# Fitting a minibinder to an anti-sigma factor antagonist

How do you cover a greasy patch of protein without stranding the polar groups around it? That is the problem on this anti-sigma factor antagonist from Xylanibacillus composti, where helical leucines and isoleucines sit beside a loop and several charged side chains. The structures and binding effects described here come from a prediction model, so treat them as informed guesses rather than measurements.

The target sequence: MKQVKFQVRTEETEQKITIVAEGELDLSTAPKLTEVIGQSVGRTDKLLEMDLGALQYIDSTGLGVMISMLKERDRLNAGVAISNIPPKIKRLFDITGVSRFLGGSRQ

The starting binder, 93 residues long: NNSGLSESERSKYLRAARIVQDMFLDIFQKTDVDLSDKEKSIFAKFYSLIKKDPKKALKIAYELAEDIIKNQDLSSSEESKYKDILAFIKKYL

The two are predicted to dock like this:
Amino acid sequence: MKQVKFQVRTEETEQKITIVAEGELDLSTAPKLTEVIGQSVGRTDKLLEMDLGALQYIDSTGLGVMISMLKERDRLNAGVAISNIPPKIKRLFDITGVSRFLGGSRQ
Amino acid sequence: NNSGLSESERSKYLRAARIVQDMFLDIFQKTDVDLSDKEKSIFAKFYSLIKKDPKKALKIAYELAEDIIKNQDLSSSEESKYKDILAFIKKYL
Repeated sequence: MKQVKFQVRTEETEQKITIVAEGELDLSTAPKLTEVIGQSVGRTDKLLEMDLGALQYIDSTGLGVMISMLKERDRLNAGVAISNIPPKIKRLFDITGVSRFLGGSRQ
Repeated sequence: NNSGLSESERSKYLRAARIVQDMFLDIFQKTDVDLSDKEKSIFAKFYSLIKKDPKKALKIAYELAEDIIKNQDLSSSEESKYKDILAFIKKYL
């Protein structure tokens, strides 16, 4: 049976860098997302956006990667957003408290 | 010395608590069960304690799974998944 491969790519405009994550984000796939984030997270001249529209599953490792990205952007005083969150993933963020990191922080 | 045993026991509970976290996350993503505000608050407390006090986190997770079984209208398959969480935690508590 064919598996949907985890894929991550970046898109860049004048104003933002968008990381698009597709498929299942877990222990086996999180390193690929971490690598792509590492290439973009320091670009403080632009908004860093993570688009989850095609994300199908996330475990605690994946949540940790996302939280780490959000914290690092906050540390750098740089804009960050998570967009197109599927309803099942949004419910998960609400339950786990990840939503509190999505409002942005100046600390 | 006994400090090493204490750290070993803490590590055991931490690994167990992280497994339980993933068991909940898997169920939440694969079923349509919608947690009450009370149940969400209990999960948030569990989540906040995993690293800080993993044994207490496991106790809170046990209470959460019991509350879900008692108060939610679960299918047999859904109920079985939460009972698996109870059985797993029982091995540690």

The binder's first helix does most of the touching. Its L25 and F28 rest on target L92, while D22, D26 and Q29 form hydrogen bonds along the target's Y57 to S60 stretch. The binder's following loop and second helix meet target R91, I95 and T96. Replacements are always in the binder, and each candidate is built on, and compared with, the best design so far.

## D26H

Can histidine stand in for aspartate at position 26? Predicted binding is weaker. Both side chains hydrogen-bond to target Y57, so the contacts alone do not explain the loss. One possibility is that a charged carboxylate accepts the tyrosine's hydrogen bond better than a mostly neutral ring.

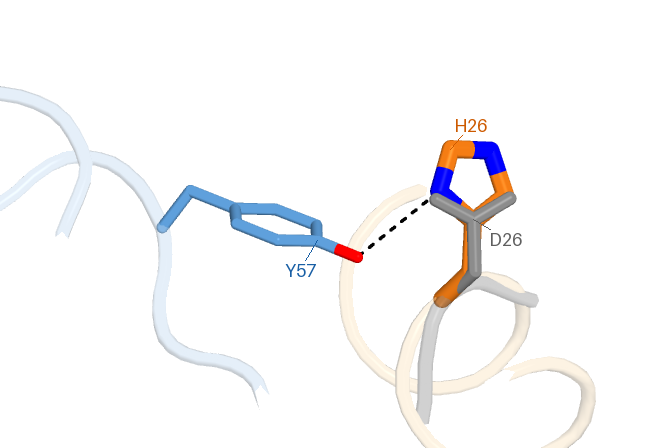
D26H beside target Y57, with the old side chain in gray, the new one in orange and the target in blue. Here and below, any dashes link polar atoms that lie close in one sampled model; the text goes by what most predictions agree on, which may be fewer bonds.

## L14R/L35P/A44G

What happens when L14R, L35P and A44G arrive together? They are predicted to impair binding. Position 14 stays clear of the target, P35 takes over leucine's contact with target I95, and G44 loses alanine's light touch there. Binder D34 gains a salt bridge to target R91, but F28 leaves target L92 and binder K51 approaches the similarly charged target K71.

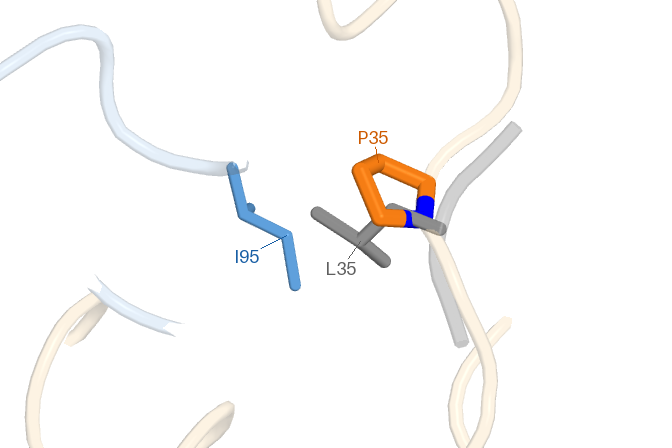
L35P next to target I95.

## D26F/F28Y/L35R

How does the binder fare with D26F/F28Y/L35R? It is predicted to bind much worse. F26 lies against target Y57 but cannot supply aspartate's hydrogen bond. Y28 still covers target L92 and I95, yet its backbone no longer bonds to target R91. R35 keeps contact with I95, bringing a charge to a hydrophobic spot. Any of these could contribute.

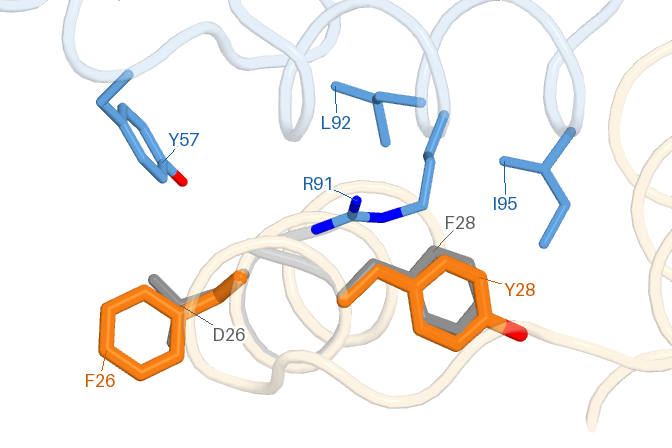
F28Y and D26F with target Y57, R91, L92 and I95.

## K30M/A44T/Y47F

What does K30M/A44T/Y47F do? Predicted binding is sharply reduced, despite new contacts from the second helix. T44 hydrogen-bonds to the backbone of target I95, and F47 settles against target L63, I67 and T96, where tyrosine only grazed the last two. Meanwhile M30 loses lysine's faint contact with target Y57, D26 loses its bond to that tyrosine, and Q29 stops packing against target I58. The gains may come at the first helix's expense.

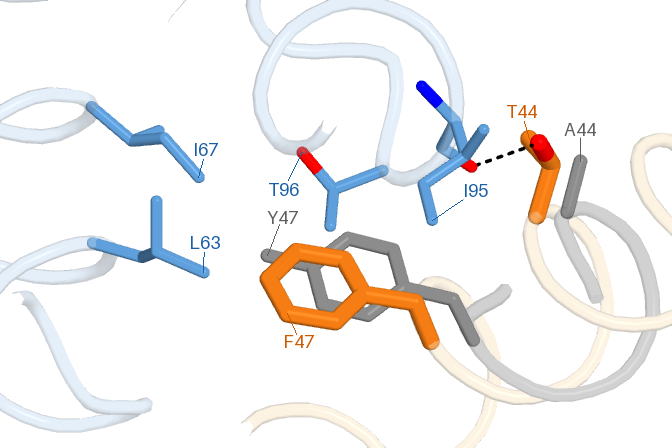
Y47F and A44T with target L63, I67, I95 and T96.

## L35P

What does L35P do alone? The candidate is less likely to bind, by the model. Proline still meets target I95, and binder D34 again pairs with target R91. However, binder F28, Q29 and K40 lose their packing against target L92, I58 and I95 respectively, and the K51 to target K71 repulsion returns. Proline restricts the backbone, which may shift how this design sits.

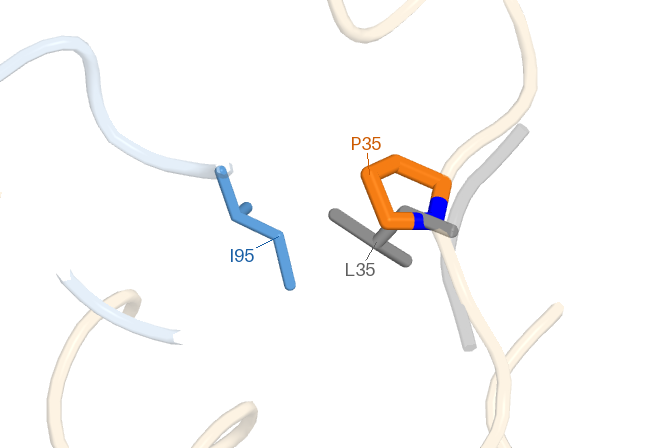
The single replacement L35P beside target I95.

## D26Y/F28W/V33Y

How are three large aromatic replacements, D26Y/F28W/V33Y, received? Predicted binding is essentially unchanged. Y26 trades the hydrogen bond to target Y57 for packing. W28 keeps target L92 but loses I95, and the backbones at 28 and 33 stop bonding to target R91, which Y33 merely brushes. Larger rings may offset these losses, though the contacts do not show how.

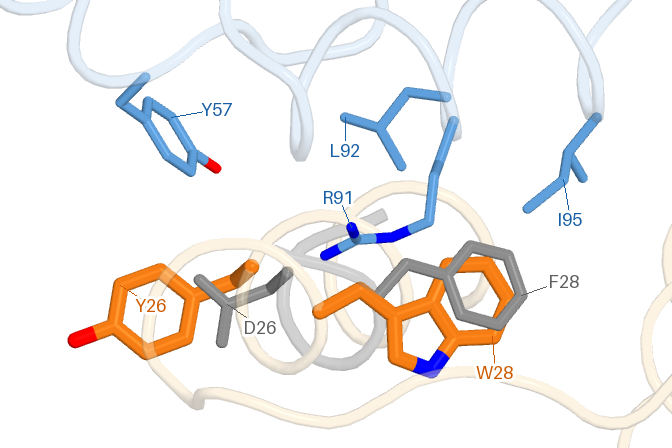
F28W and D26Y with target Y57, R91, L92 and I95.

## Q29F/T31S/S80T

What follows from Q29F/T31S/S80T? Predicted binding is far weaker, and the model cannot place the binder reliably. Q29 had nestled among target Y57, I58 and L92 while hydrogen-bonding to the I58 backbone, which a phenylalanine side chain cannot do. That makes it a plausible suspect, but T31, whose backbone bonded to target R91, changes too. S80 had no regular target contact.

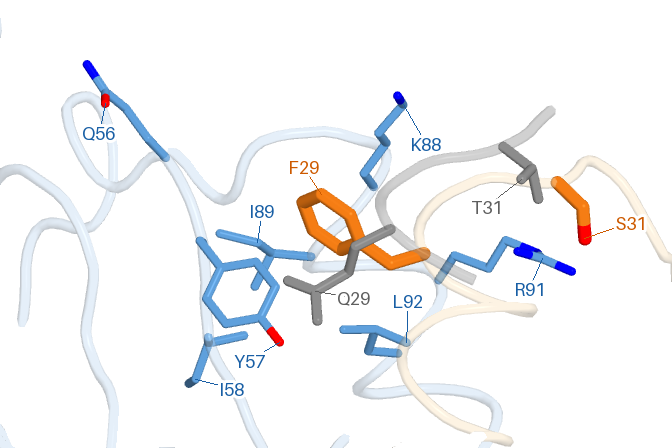
Q29F and T31S with target Q56, Y57, I58, K88, I89, R91 and L92.

## L25Q/D26L/Y47R

And L25Q/D26L/Y47R? This set is predicted to impair binding severely, leaving no trustworthy arrangement of the complex. L25 had sat against target D59, S60, L63 and L92, a partly greasy pocket that probably suits glutamine poorly. L26 cannot hydrogen-bond to target Y57, and R47 adds charge where tyrosine skimmed target I67 and T96. Their effects cannot be separated.

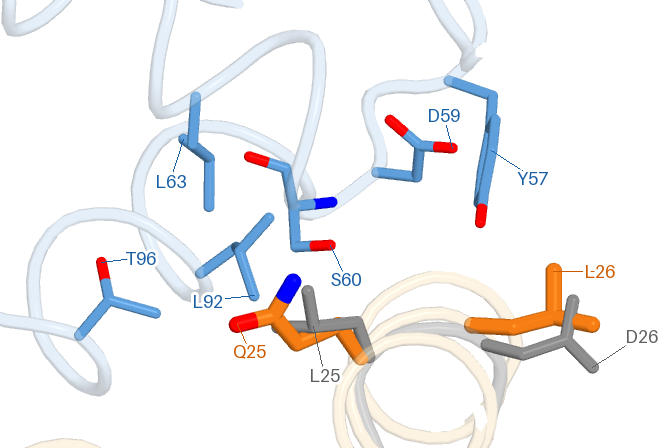
L25Q and D26L with target Y57, D59, S60, L63, L92 and T96.

## S3E/D34E/Y47V

What comes of S3E/D34E/Y47V? Predicted binding is stronger, and this becomes the best design so far. In the binder's loop, D34 had only grazed target R91, whereas the longer E34 forms a salt bridge with it. V47 gives up tyrosine's slight contacts with target I67 and T96, and position 3 remains off the interface. The salt bridge is an appealing explanation, but all three replacements carry forward together.

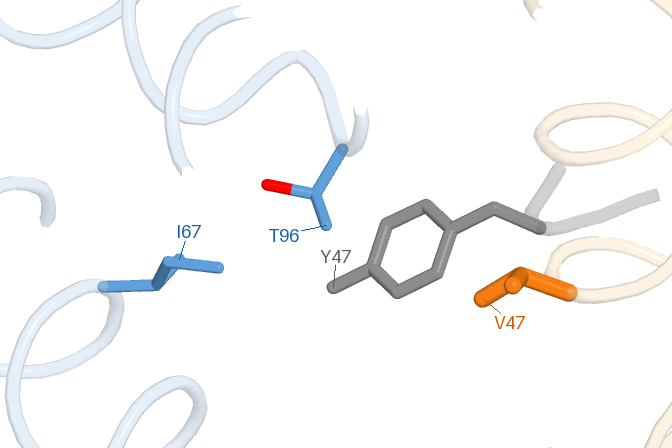
Y47V with target I67 and T96.

## E34R

What if E34R reverses the charge at that loop position? The candidate is predicted to bind worse. The salt bridge to target R91 gives way to two positive side chains close together. This single replacement suggests that charge matters here, although it does not show that D34E alone produced the earlier gain.

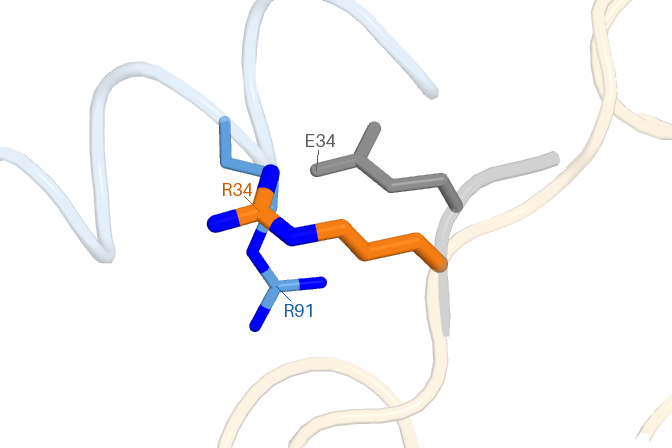
E34R beside target R91.

## F28M/K30W/T31I

How does the end of the first helix take F28M/K30W/T31I? The candidate is far less likely to bind, by the model, and its position on the target is uncertain. F28 had covered target L92 and I95, the backbones of F28 and T31 had bonded to target R91, and K30 had brushed target Y57. Flexible methionine may replace a ring poorly, or the bulkier neighbors may disturb the turn into the loop.

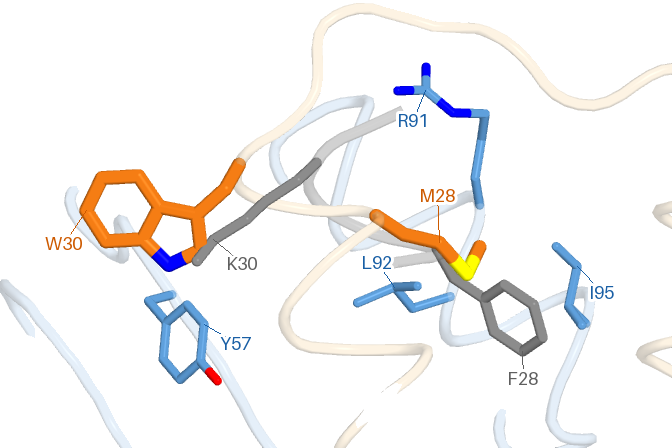
F28M and K30W with target Y57, R91, L92 and I95.

## L35P alongside E3, E34 and V47

What does L35P do in the current background? Predicted binding is improved, and proline joins the best design so far. It contacts target I95 just as leucine did, this time without the accompanying losses elsewhere. The contacts do not explain the gain, but proline may steady a loop that now holds E34 against target R91. The same replacement can evidently have opposite predicted effects in different surroundings.

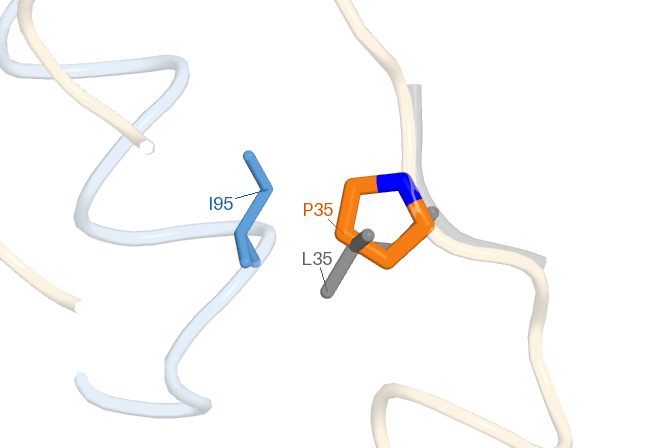
L35P against target I95 in the design carrying E34.

## D26H alongside E34 and P35

How does D26H fare in this setting? Predicted binding is reduced. Aspartate both hydrogen-bonds to and packs against target Y57, while histidine hardly reaches it. Binder L25 shifts from target L63 to L92, and Q29 gains a backbone bond to target K88, but F28 and T31 lose theirs to target R91. The effect seems to spread along the helix.

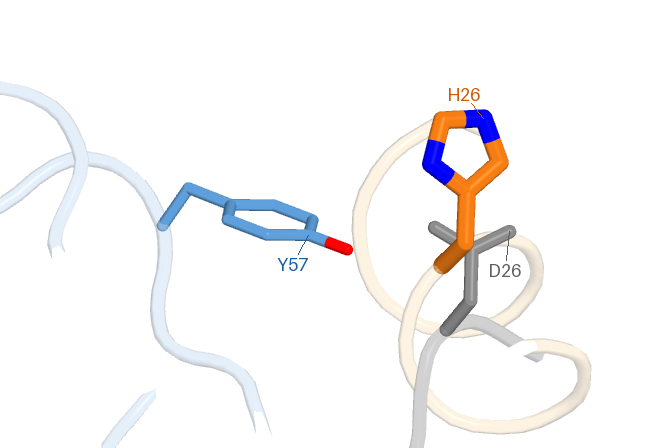
D26H near target Y57 in the design carrying P35.

## Q21M/D26H/A44G

What if Q21M and A44G accompany D26H? Predicted binding is weaker than for the best design so far. M21 rests on target S60 as glutamine did, G44 lightly touches target I95, and H26 packs against target Y57 without a hydrogen bond. Binder F43 picks up I95, but L25 again leaves target L63, and the same two backbone bonds to R91 disappear. The pattern resembles D26H alone.

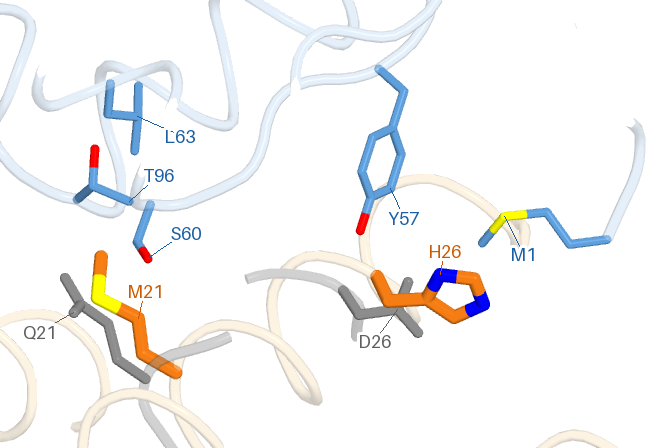
Q21M and D26H with target M1, Y57, S60, L63 and T96.

## D26V

Does a small hydrophobic side chain, D26V, suit this position? It is predicted to impair binding greatly. Valine keeps the packing against target Y57 but loses the hydrogen bond, and new contacts from binder L25 to target L92 and Q29 to target K88 do not compensate. Packing by so small a group seems insufficient, and valine's branched shape also tends to sit poorly in helices.

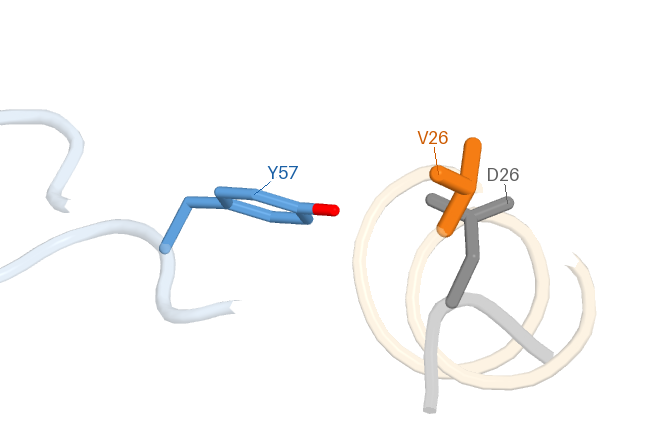
D26V beside target Y57.

## D22H/Q29V/T31D

What is the effect of D22H/Q29V/T31D? Predicted binding is much weaker, with no dependable placement of the binder. D22 had sat near the like-charged target D59, but it also hydrogen-bonded to both the side chain and backbone of target S60. Valine cannot reproduce Q29's bond to the target I58 backbone, and D31 alters a position whose backbone held target R91. Losing several polar anchors at once may be the cause.

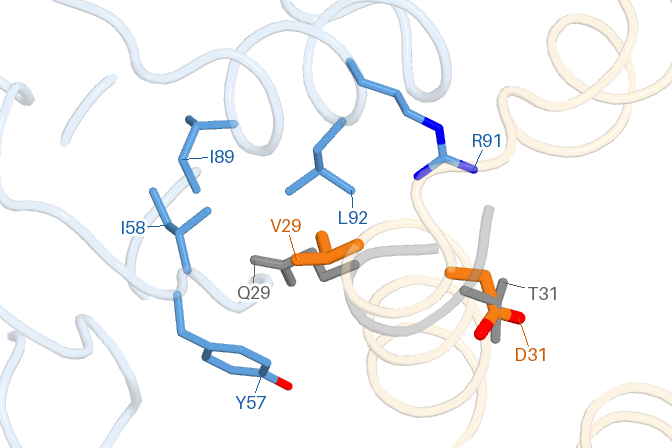
Q29V and T31D laid onto the earlier design's pose, with target Y57, I58, I89, R91 and L92.

## What this target wants

The best design overall carries S3E/D34E/L35P/Y47V. It is predicted to bind far better than the starting binder, and its interface is modelled with confidence.

Its sequence: NNEGLSESERSKYLRAARIVQDMFLDIFQKTDVEPSDKEKSIFAKFVSLIKKDPKKALKIAYELAEDIIKNQDLSSSEESKYKDILAFIKKYL

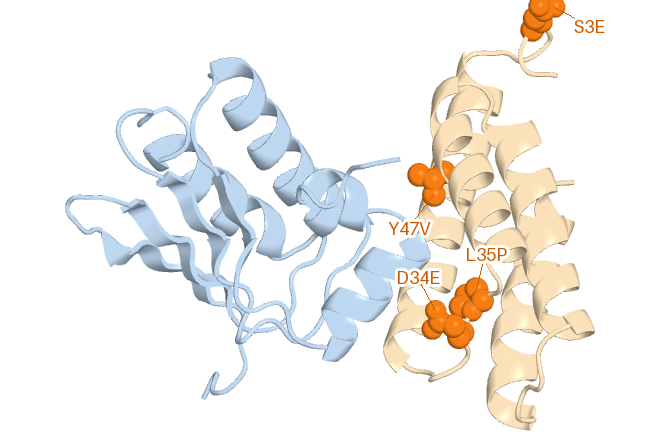
The final complex, with the target in pale blue, the binder in pale orange and the side chains that differ from the start as orange spheres.

The predictions favor a hydrophobic center, with binder L25 against target L63 and F28 across target L92 and I95. Binder P35, K40 and F43 extend that cover over I95 and T96. Around it, they favor polar side chains that can hydrogen-bond: D22 to target S60, D26 to Y57 and Q29 to the I58 backbone. The evidence is clearest for D26, where every single replacement reduces predicted binding, though tyrosine is tolerated as part of one aromatic set. Positions 22, 25, 28 and 29 were only changed in groups.

At target R91, the predictions favor backbone hydrogen bonds from binder positions 28, 31 and 33, plus a glutamate at 34. Proline at 35 helps only in the background containing E3, E34 and V47. They argue against arginine at 34, histidine or valine at 26, and extra second-helix contacts that come with a loosened hold on the target's Y57 loop.